# A helical minibinder on the surface of FlgG

The starting design is an 88-residue minibinder that lays its second and third helices against the flagellar biosynthesis protein FlgG from Rhodospirillales. All structures and changes in binding described here come from computation, not experiment.

Target sequence: MIQGFSISVSGLMAQSKRLAVSADNVANMRSRGVDPEGPAEQPGAYRPQRVVDVTAGGGGVRGEVRPIAPASVETYEPSSPDADAEGRVNRPNVNLAEELVTQIQAQRAYEANAAAIRTQDEVTESLLDIKS

Starting design: DNEDLKVANDKLDILEKMLKDGDDLDVIISKVGTVMAKAVQYSNNQLIDNIAVDNEKAIEEFLKFQKKLAKLFKKGLKILAKILEKEQ

The predicted pose of the binder on its target:
């Protein structure tokens, strides 16, 4: 049962990657954002990412990590030590509400793939080995 | 692995208390995100190792682990949702 099983596993991995990338965005959403007029390498600046679903060979889905564009947004935070003379700072382009929705949806898709694996396993298995 | 999720759950309990105590929201957001990211990464490593071997008992163990992970995520999302509600 590896091939039909591998479609469900690829779905688990895609949604799990989406959960991880979103959680990382949340962990860093108040970090320093990229200065869009600055150099390509900006140590200490966080570049947020998102996962897009792409069709994998064999009918599965693969999660591909892509940068979020623009990478930062300008916000007014005059009490921030990172603020310029006008009180503006670049923050990673991460919206907490959107990340919550992403994580809820990814968690539901993850659970659906896990249920499909359990159902496939139960059809081919008997008794106790599937209840552990 | 059960201990790793227990530690993560304990951290979320502390973070929820920090929220009730009015502590720095940026710190709480960052720490919740980190806890959840690490828990997912651990779960992914377990899935890859076990599924590649085609071990049905390992798959069943992972599915039980998945239920615990889902509960952890619900707690983390609840904390973040409360933070969103505090923003006026």
């Amino acid at each position: 049962m590896i091939q039909g099983f591998s479609i469900s596993v690829s779905g688990l991995m895609a949604q799990s990657k989406r959960l991880a990338v979103s959680a990382d965005n949340v962990a860093n959403m108040r970090s320093r954002g990229v200065d869009p007029e600055g150099p390509a390498e900006q140590p200490g600046a966080y570049r947020p990412q998102r996962v897009v679903d792409v069709t994998a060979g064999g009918g599965g889905v693969r999660g591909e990590v892509r940068p979020i564009a623009p990478a930062s947004v300008e916000t007014y935070e005059p009490s921030s030590p990172d603020a310029d003379a006008e009180g503006r700072v670049n923050r990673p382009n991460v919206n907490l509400a959107e990340e919550l929705v992403t994580q809820i949806q990814a968690q539901r898709a993850y659970e659906a793939n896990a249920a499909a694996i359990r159902t496939q396993d139960e059809v081919t298995e008997s008794l106790l080995d599937i209840k552990s | 692995d059960n201990e790793d999720l227990k530690v993560a759950n304990d951290k979320l309990d502390i973070l929820e208390k920090m929220l009730k105590d009015g502590d720095d929201l940026d710190v709480i957001i960052s720490k919740v995100g980190t806890v959840m990211a690490k828990a997912v990464q651990y779960s992914n490593n377990q899935l890859i190792d076990n599924i590649a071997v085609d071990n049905e008992k390992a798959i069943e163990e992972f599915l039980k682990f998945q239920k615990k992970l889902a509960k952890l995520f619900k707690k983390g999302l609840k904390i973040l949702a409360k933070i969103l509600e505090k923003e006026q």

Binder helix 2 follows the target from L12 to the loop at R30, placing its own A37 against target A23. The binder's next loop covers target F5 and V9, and helix 3 runs mainly along the target stretch from L96 to E125. Each trial alters the current lead, the best design up to that point.

## Along the two binding helices

Trial 1 makes the replacement Q41R in helix 2, where the glutamine has no lasting contact with the target. The modelled interaction gets stronger, and R41 is kept. The arginine lies against target A20 and forms a salt bridge with D24, so its reach and positive charge probably recruit an unused acidic partner.

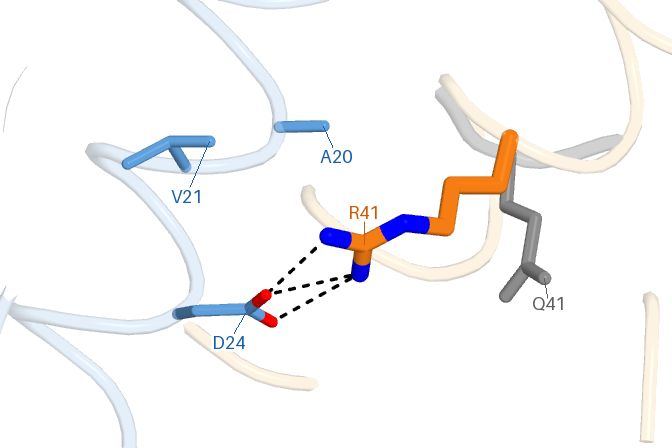
Q41R beside target A20, V21 and D24, with the old side chain gray, the new one orange and target residues blue. Throughout, dashed lines are the polar contacts of just the one model drawn; only those that persist from model to model count as bonds in the text.

Trial 2 combines N44K+I48V+L63Q. In helix 2, N44 hydrogen-bonds to target S16 and I48 touches target M13; in helix 3, L63 meets target R118. The result is a large predicted loss. The binder can no longer be placed reliably, so there are no contacts to show which replacement is responsible.

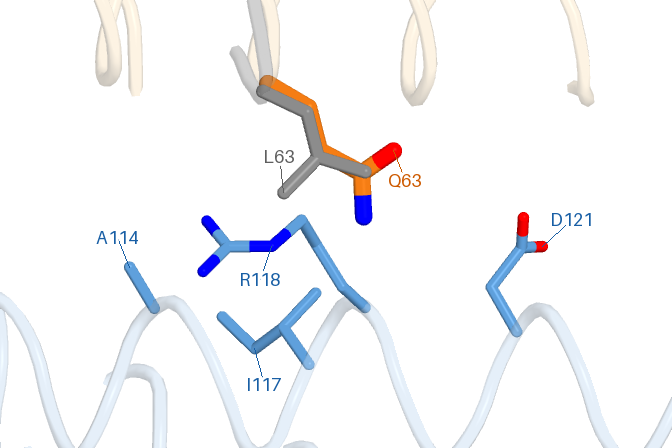
L63Q with target A114, I117, R118 and D121.

In trial 3, A37V+L77I+I83Y changes the alanine facing target A23, a helix 3 leucine lying on target L100, Q103 and I104, and an isoleucine grazing target L96. This is a far poorer predicted binder. It docks differently, with V37 at target Q107, I77 at target M13, S16 and K17, and Y83 unengaged. Branching close to the backbone at 37 or 77 may fit the original site badly.

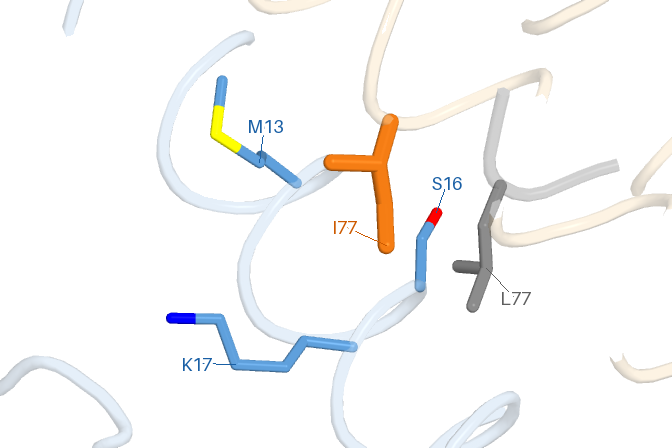
L77I near target M13, S16 and K17, with the old binder overlaid on the new pose.

Trial 4, D26R+E60Y+L69W, replaces an aspartate salt-bridged to target R30, a glutamate near the like charge of target E125, and a leucine on target Y110. The modelled interaction gets much weaker. In a different binding arrangement, R26 reaches target F5 and D121, while neither new aromatic residue finds a steady partner. Repulsion between R26 and target R30 could disfavor the original placement.

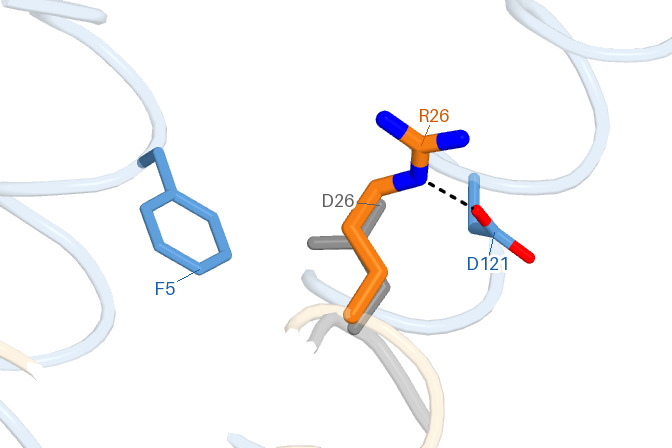
D26R near target F5 and D121, with the old binder overlaid on the new pose.

## The acidic patch and the R30 loop

Trial 5 applies E56K+L69S+L80T to helix 3. E56 has no steady contact in the current lead, although it starts out near target D121 and E125; L69 touches target Y110, and L80 target V26. The set brings a predicted gain and is carried forward. K56 forms salt bridges with both acids, S69 only skims Y110, and T80 meets target L100. Charge complementarity is a plausible cause, though the lysine is not tested alone.

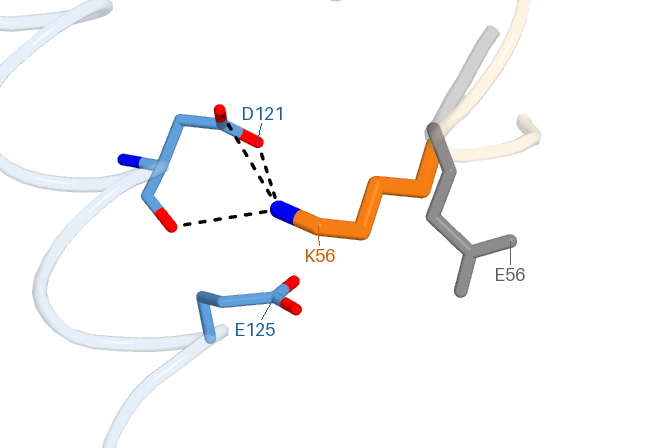
E56K with target D121 and E125.

Trial 6 is N9S+I29A+S30M. N9 in helix 1 makes no regular contact, while in helix 2, I29 touches target V26 and L96, and S30 hydrogen-bonds to the backbone of target A27. The variant is a better predicted binder and becomes the current lead. M30 spreads over target A27, M29 and R30, A29 retains the L96 contact, and S9 stays uninvolved. Broader coverage of the target loop may outweigh the lost hydrogen bond.

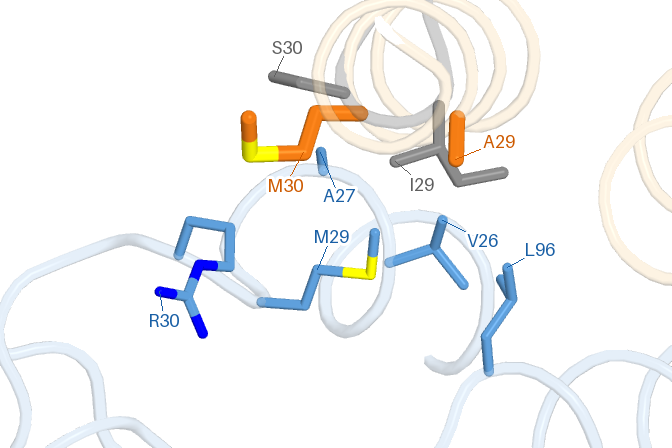
S30M and I29A among target V26, A27, M29, R30 and L96.

In trial 7, V53K+I59L+E87Q alters a loop valine on target M1 and F5, a helix 3 isoleucine on target F5 and D121, and a glutamate at the fringe of target L96. Predicted binding is about the same, and the current lead stays. K53 gives up the valine's contacts, L59 keeps both partners, and Q87 remains peripheral, suggesting that the contact at 53 is dispensable.

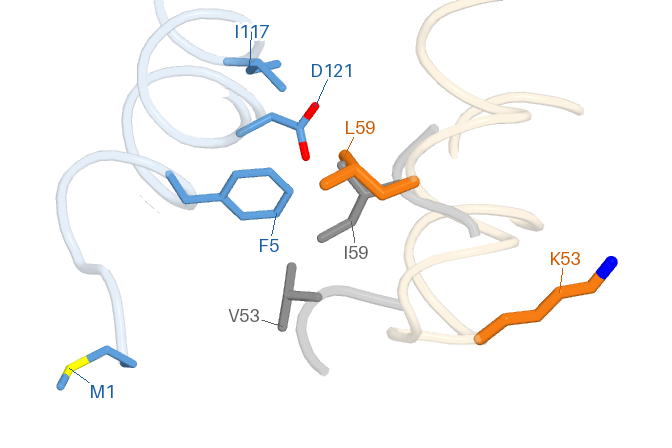
I59L and V53K with target M1, F5, I117 and D121.

Trial 8 places L63Y+Q66L+L84F along helix 3. L63 rests on target I117 and R118, Q66 on target Y110 and A114, and L84 on target L96, A97 and L100. Together they are expected to hurt. Y63 loses I117, L66 trades Y110 for target L12, and F84 keeps the same neighbors; the salt bridge from binder K56 to target D121 also disappears. The bulkier rings may disturb how the helix sits.

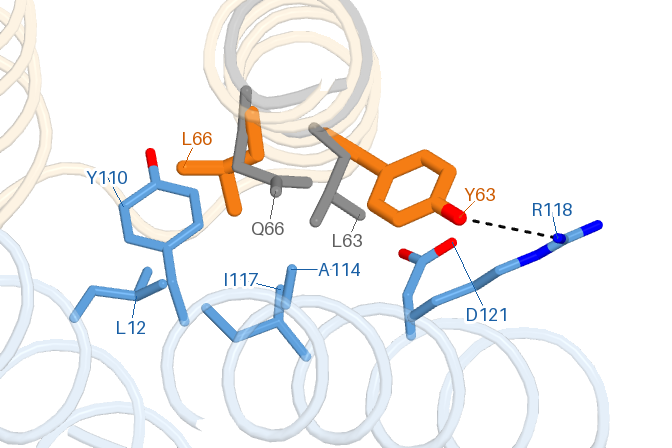
Q66L and L63Y with target L12, Y110, A114, I117, R118 and D121.

Trial 9 tests D26L alone, at a residue now lying against target M29 and R30. A large predicted loss follows. Leucine keeps those neighbors and adds target L96, but the binder shifts, pulling its M30 off target M29 and R30 and its A37 off target A23. An acid near R30 probably helps position helix 2, even without a steady salt bridge in the current lead, which also fits trial 4.

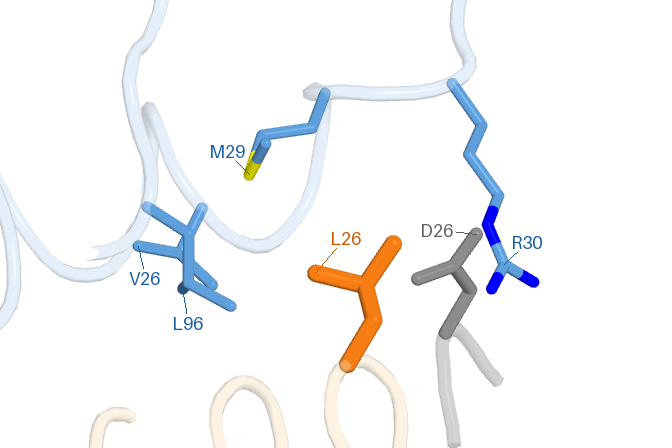
D26L with target V26, M29, R30 and L96.

## Around target M13 and the ends of helix 3

Trial 10 introduces V40I+N44R+I51V. Binder V40 sits on target S16, L19 and A20, N44 touches target M13 and hydrogen-bonds to S16, and I51 covers target V9. The modelled interaction is essentially unchanged, so the set is not adopted. I40 and V51 keep their partners, while R44 retains the S16 bond and adds target K17 and a hydrogen bond to the M13 backbone. The cost of ordering a long side chain may cancel those additions.

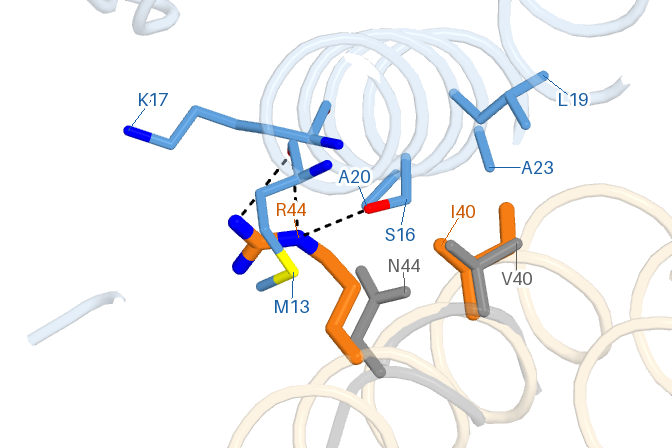
N44R and V40I with target M13, S16, K17, L19, A20 and A23.

In trial 11, K56Q+E60Q+L84V neutralizes a lysine paired with target D121 and a glutamate near target D121 and E125, and shortens the leucine on target L96, A97 and L100. Predicted binding holds level, leaving the current lead in place. Q56 largely lets go, Q60 hydrogen-bonds to E125, and V84 keeps the leucine's partners. Removing an attraction and a repulsion together may balance out.

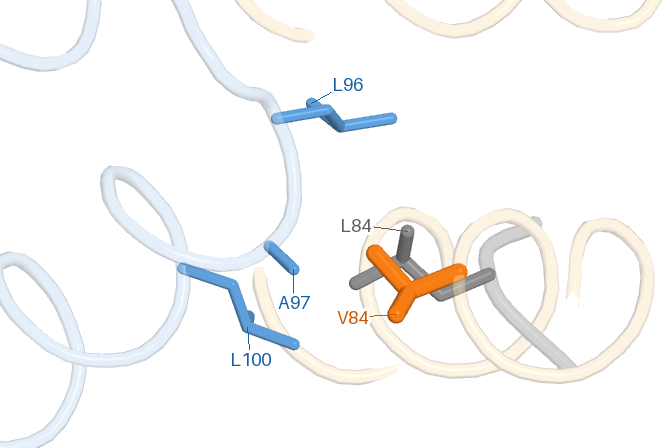
L84V with target L96, A97 and L100.

Trial 12, N44E+K74R+E87K, changes the asparagine at target M13 and S16, a lysine just reaching target Q107 and E111, and the glutamate bordering target L96. There is no clear predicted gain or loss, and nothing is kept. E44 loses the S16 hydrogen bond, R74 forms a salt bridge with E111, and K87 stays marginal. These effects may offset one another, or each may be small.

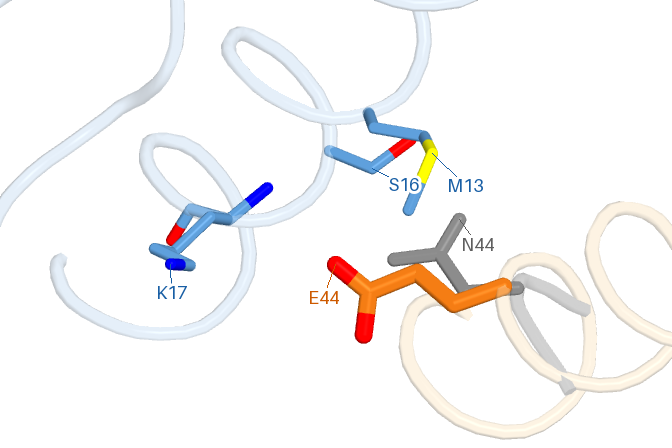
N44E with target M13, S16 and K17.

## The middle of the interface and its flanks

Trial 13 makes the single replacement S69W, where serine only brushes target Y110. The modelled interaction gets weaker. Tryptophan contacts target L19, Q107 and Y110, but binder R41, I48 and F62 lose their contacts with target A20, M13 and I117, respectively. The large ring seems to gain its place at the expense of the surrounding fit.

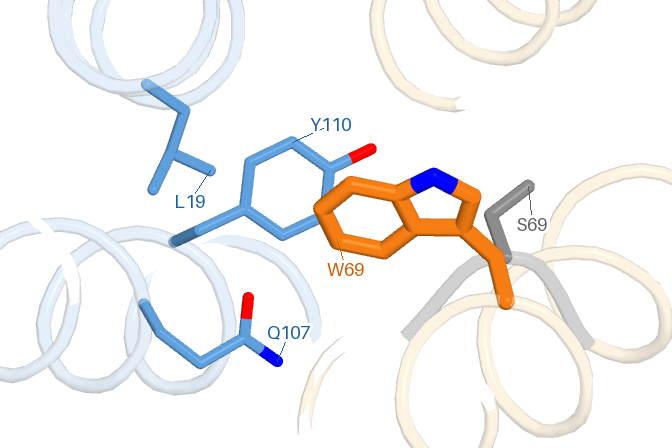
S69W with target L19, Q107 and Y110.

Trial 14, A37L, enlarges the helix 2 residue facing target A23. It gives a much poorer predicted binder, for which no dependable binding arrangement emerges. Two facing alanines let helices approach closely, and leucine probably needs more room than this site offers.

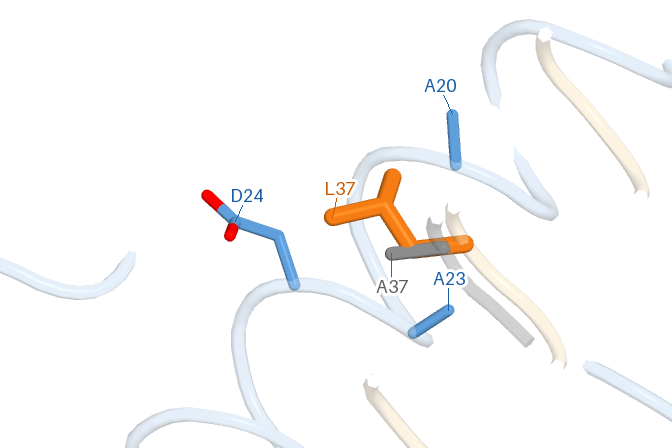
A37L with target A20, A23 and D24.

Trial 15 combines A29G+A37M+L77K. A29 touches target L96, A37 target A23, and L77 target Q103, I104 and Q107. The predicted loss is large. The binder shifts, with G29 scarcely reaching target V26, M37 on target A20 and A23, and K77 leaving I104 to pair with target E111. Crowding at 37 and lost nonpolar contact at 77 could both contribute, as could glycine's tendency to loosen a helix.

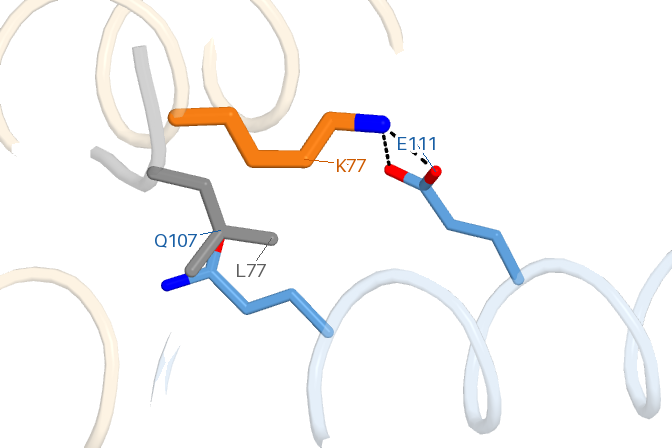
L77K near target Q107 and E111, with the old binder overlaid on the new pose.

In trial 16, I48D puts an acid in place of the isoleucine resting on target M13. Predicted binding hardly moves, and the current lead is retained. Aspartate makes only glancing contact with M13, which suggests that this position contributes little.

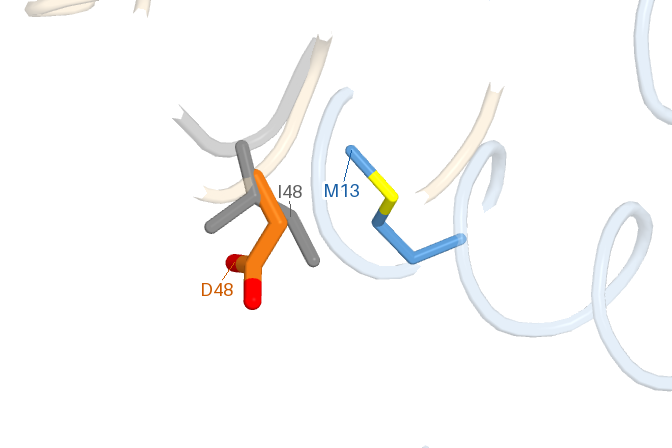
I48D with target M13.

Trial 17 is A37W+D54M+K74T. Besides the alanine on target A23, it changes a loop aspartate at the edge of target M1 and the lysine skirting target Q107 and E111. The combination is expected to hurt badly. W37 contacts target A20, A23 and D24, while binder R41 loses both A20 and its salt bridge to D24. M54 gains target F5, and T74 remains marginal. The tryptophan likely crowds the arginine out.

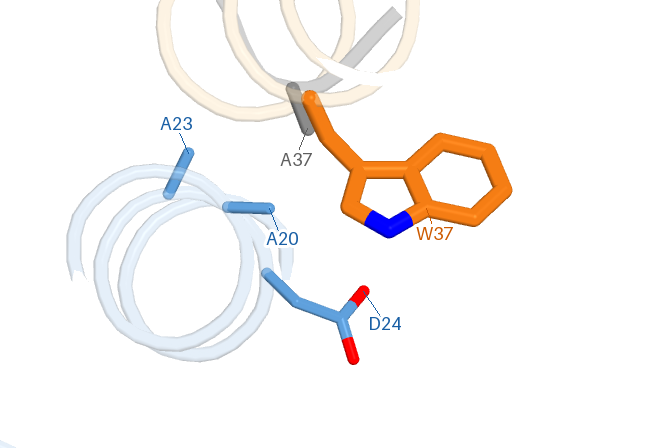
A37W with target A20, A23 and D24.

Trial 18 brings G33K+L63I+L77N. G33 in helix 2 lies lightly against target A23, V26 and A27, L63 meets target I117 and R118, and L77 covers target Q103, I104 and Q107. The modelled interaction becomes far weaker. The binder settles differently, with I63 at target A27 and M29, N77 hydrogen-bonded to target S16, and K33 making little contact. Bulk at 33 or polarity at 77 may spoil the original fit.

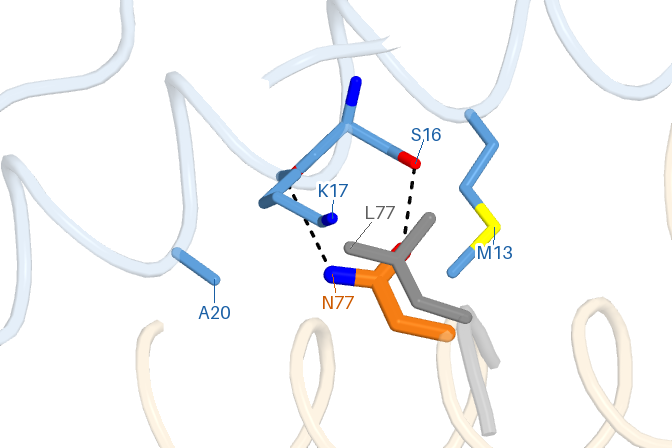
L77N near target M13, S16, K17 and A20, with the old binder overlaid on the new pose.

In trial 19, I59V+F73A+L77R alters the helix 3 residues lying on target F5 and D121, on L19 and Y110, and on Q103, I104 and Q107, respectively. The outcome is a large predicted loss. R77 keeps the leucine's partners, adds target L100 and hydrogen-bonds to Q107, but V59 and A73 nearly lose touch with the target. Removing nonpolar bulk, particularly the ring at 73, is a plausible cause, though burying a charge at 77 may also cost.

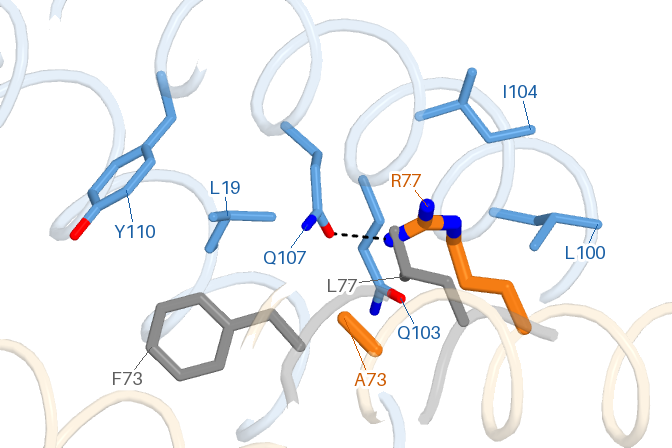
L77R and F73A with target L19, L100, Q103, I104, Q107 and Y110.

## The whole interface

The best design is the one from trial 6, carrying N9S+I29A+S30M+Q41R+E56K+L69S+L80T. It is a far better predicted binder than the starting design, and its interface is modelled with confidence.

Final design: DNEDLKVASDKLDILEKMLKDGDDLDVIAMKVGTVMAKAVRYSNNQLIDNIAVDNKKAIEEFLKFQKKSAKLFKKGLKITAKILEKEQ

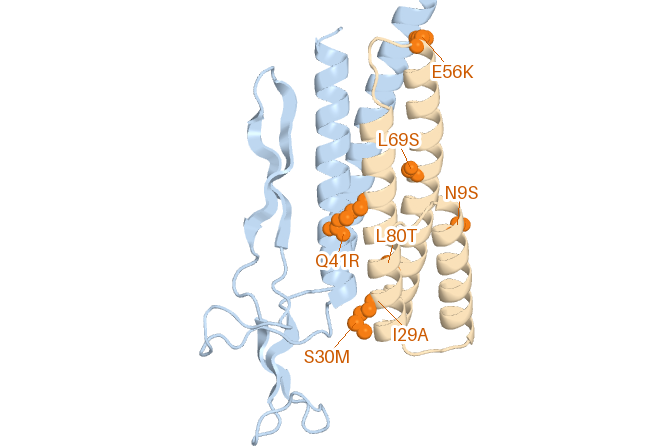
The final complex, with the target pale blue, the binder pale orange and side chains that differ from the start as orange spheres.

The predictions favor a binder whose charges complement this target: an acid at 26 near target R30, arginine at 41 for target D24, and no excess negative charge at 56 and 60, opposite target D121 and E125. Single replacements support the choices at 26 and 41. Lysine at 56 and methionine at 30, which covers the target loop, are supported only as members of combinations.

Between these sites, the predictions favor alanine at binder position 37 and a small residue over tryptophan at 69. They also favor keeping the binder's nonpolar L63, F73 and L77 against target I117, L19 and Y110, and I104, although these are only ever changed alongside other residues. Binder positions 48, 53 and 87 appear tolerant, and 44 accepts arginine or glutamate in the combinations tried.

The main things to avoid are enlarging 37, removing the acid at 26 and replacing the leucine at 77, since every variant that does so shows a large predicted loss. A side chain that adds contacts of its own can still weaken predicted binding if it displaces those around it.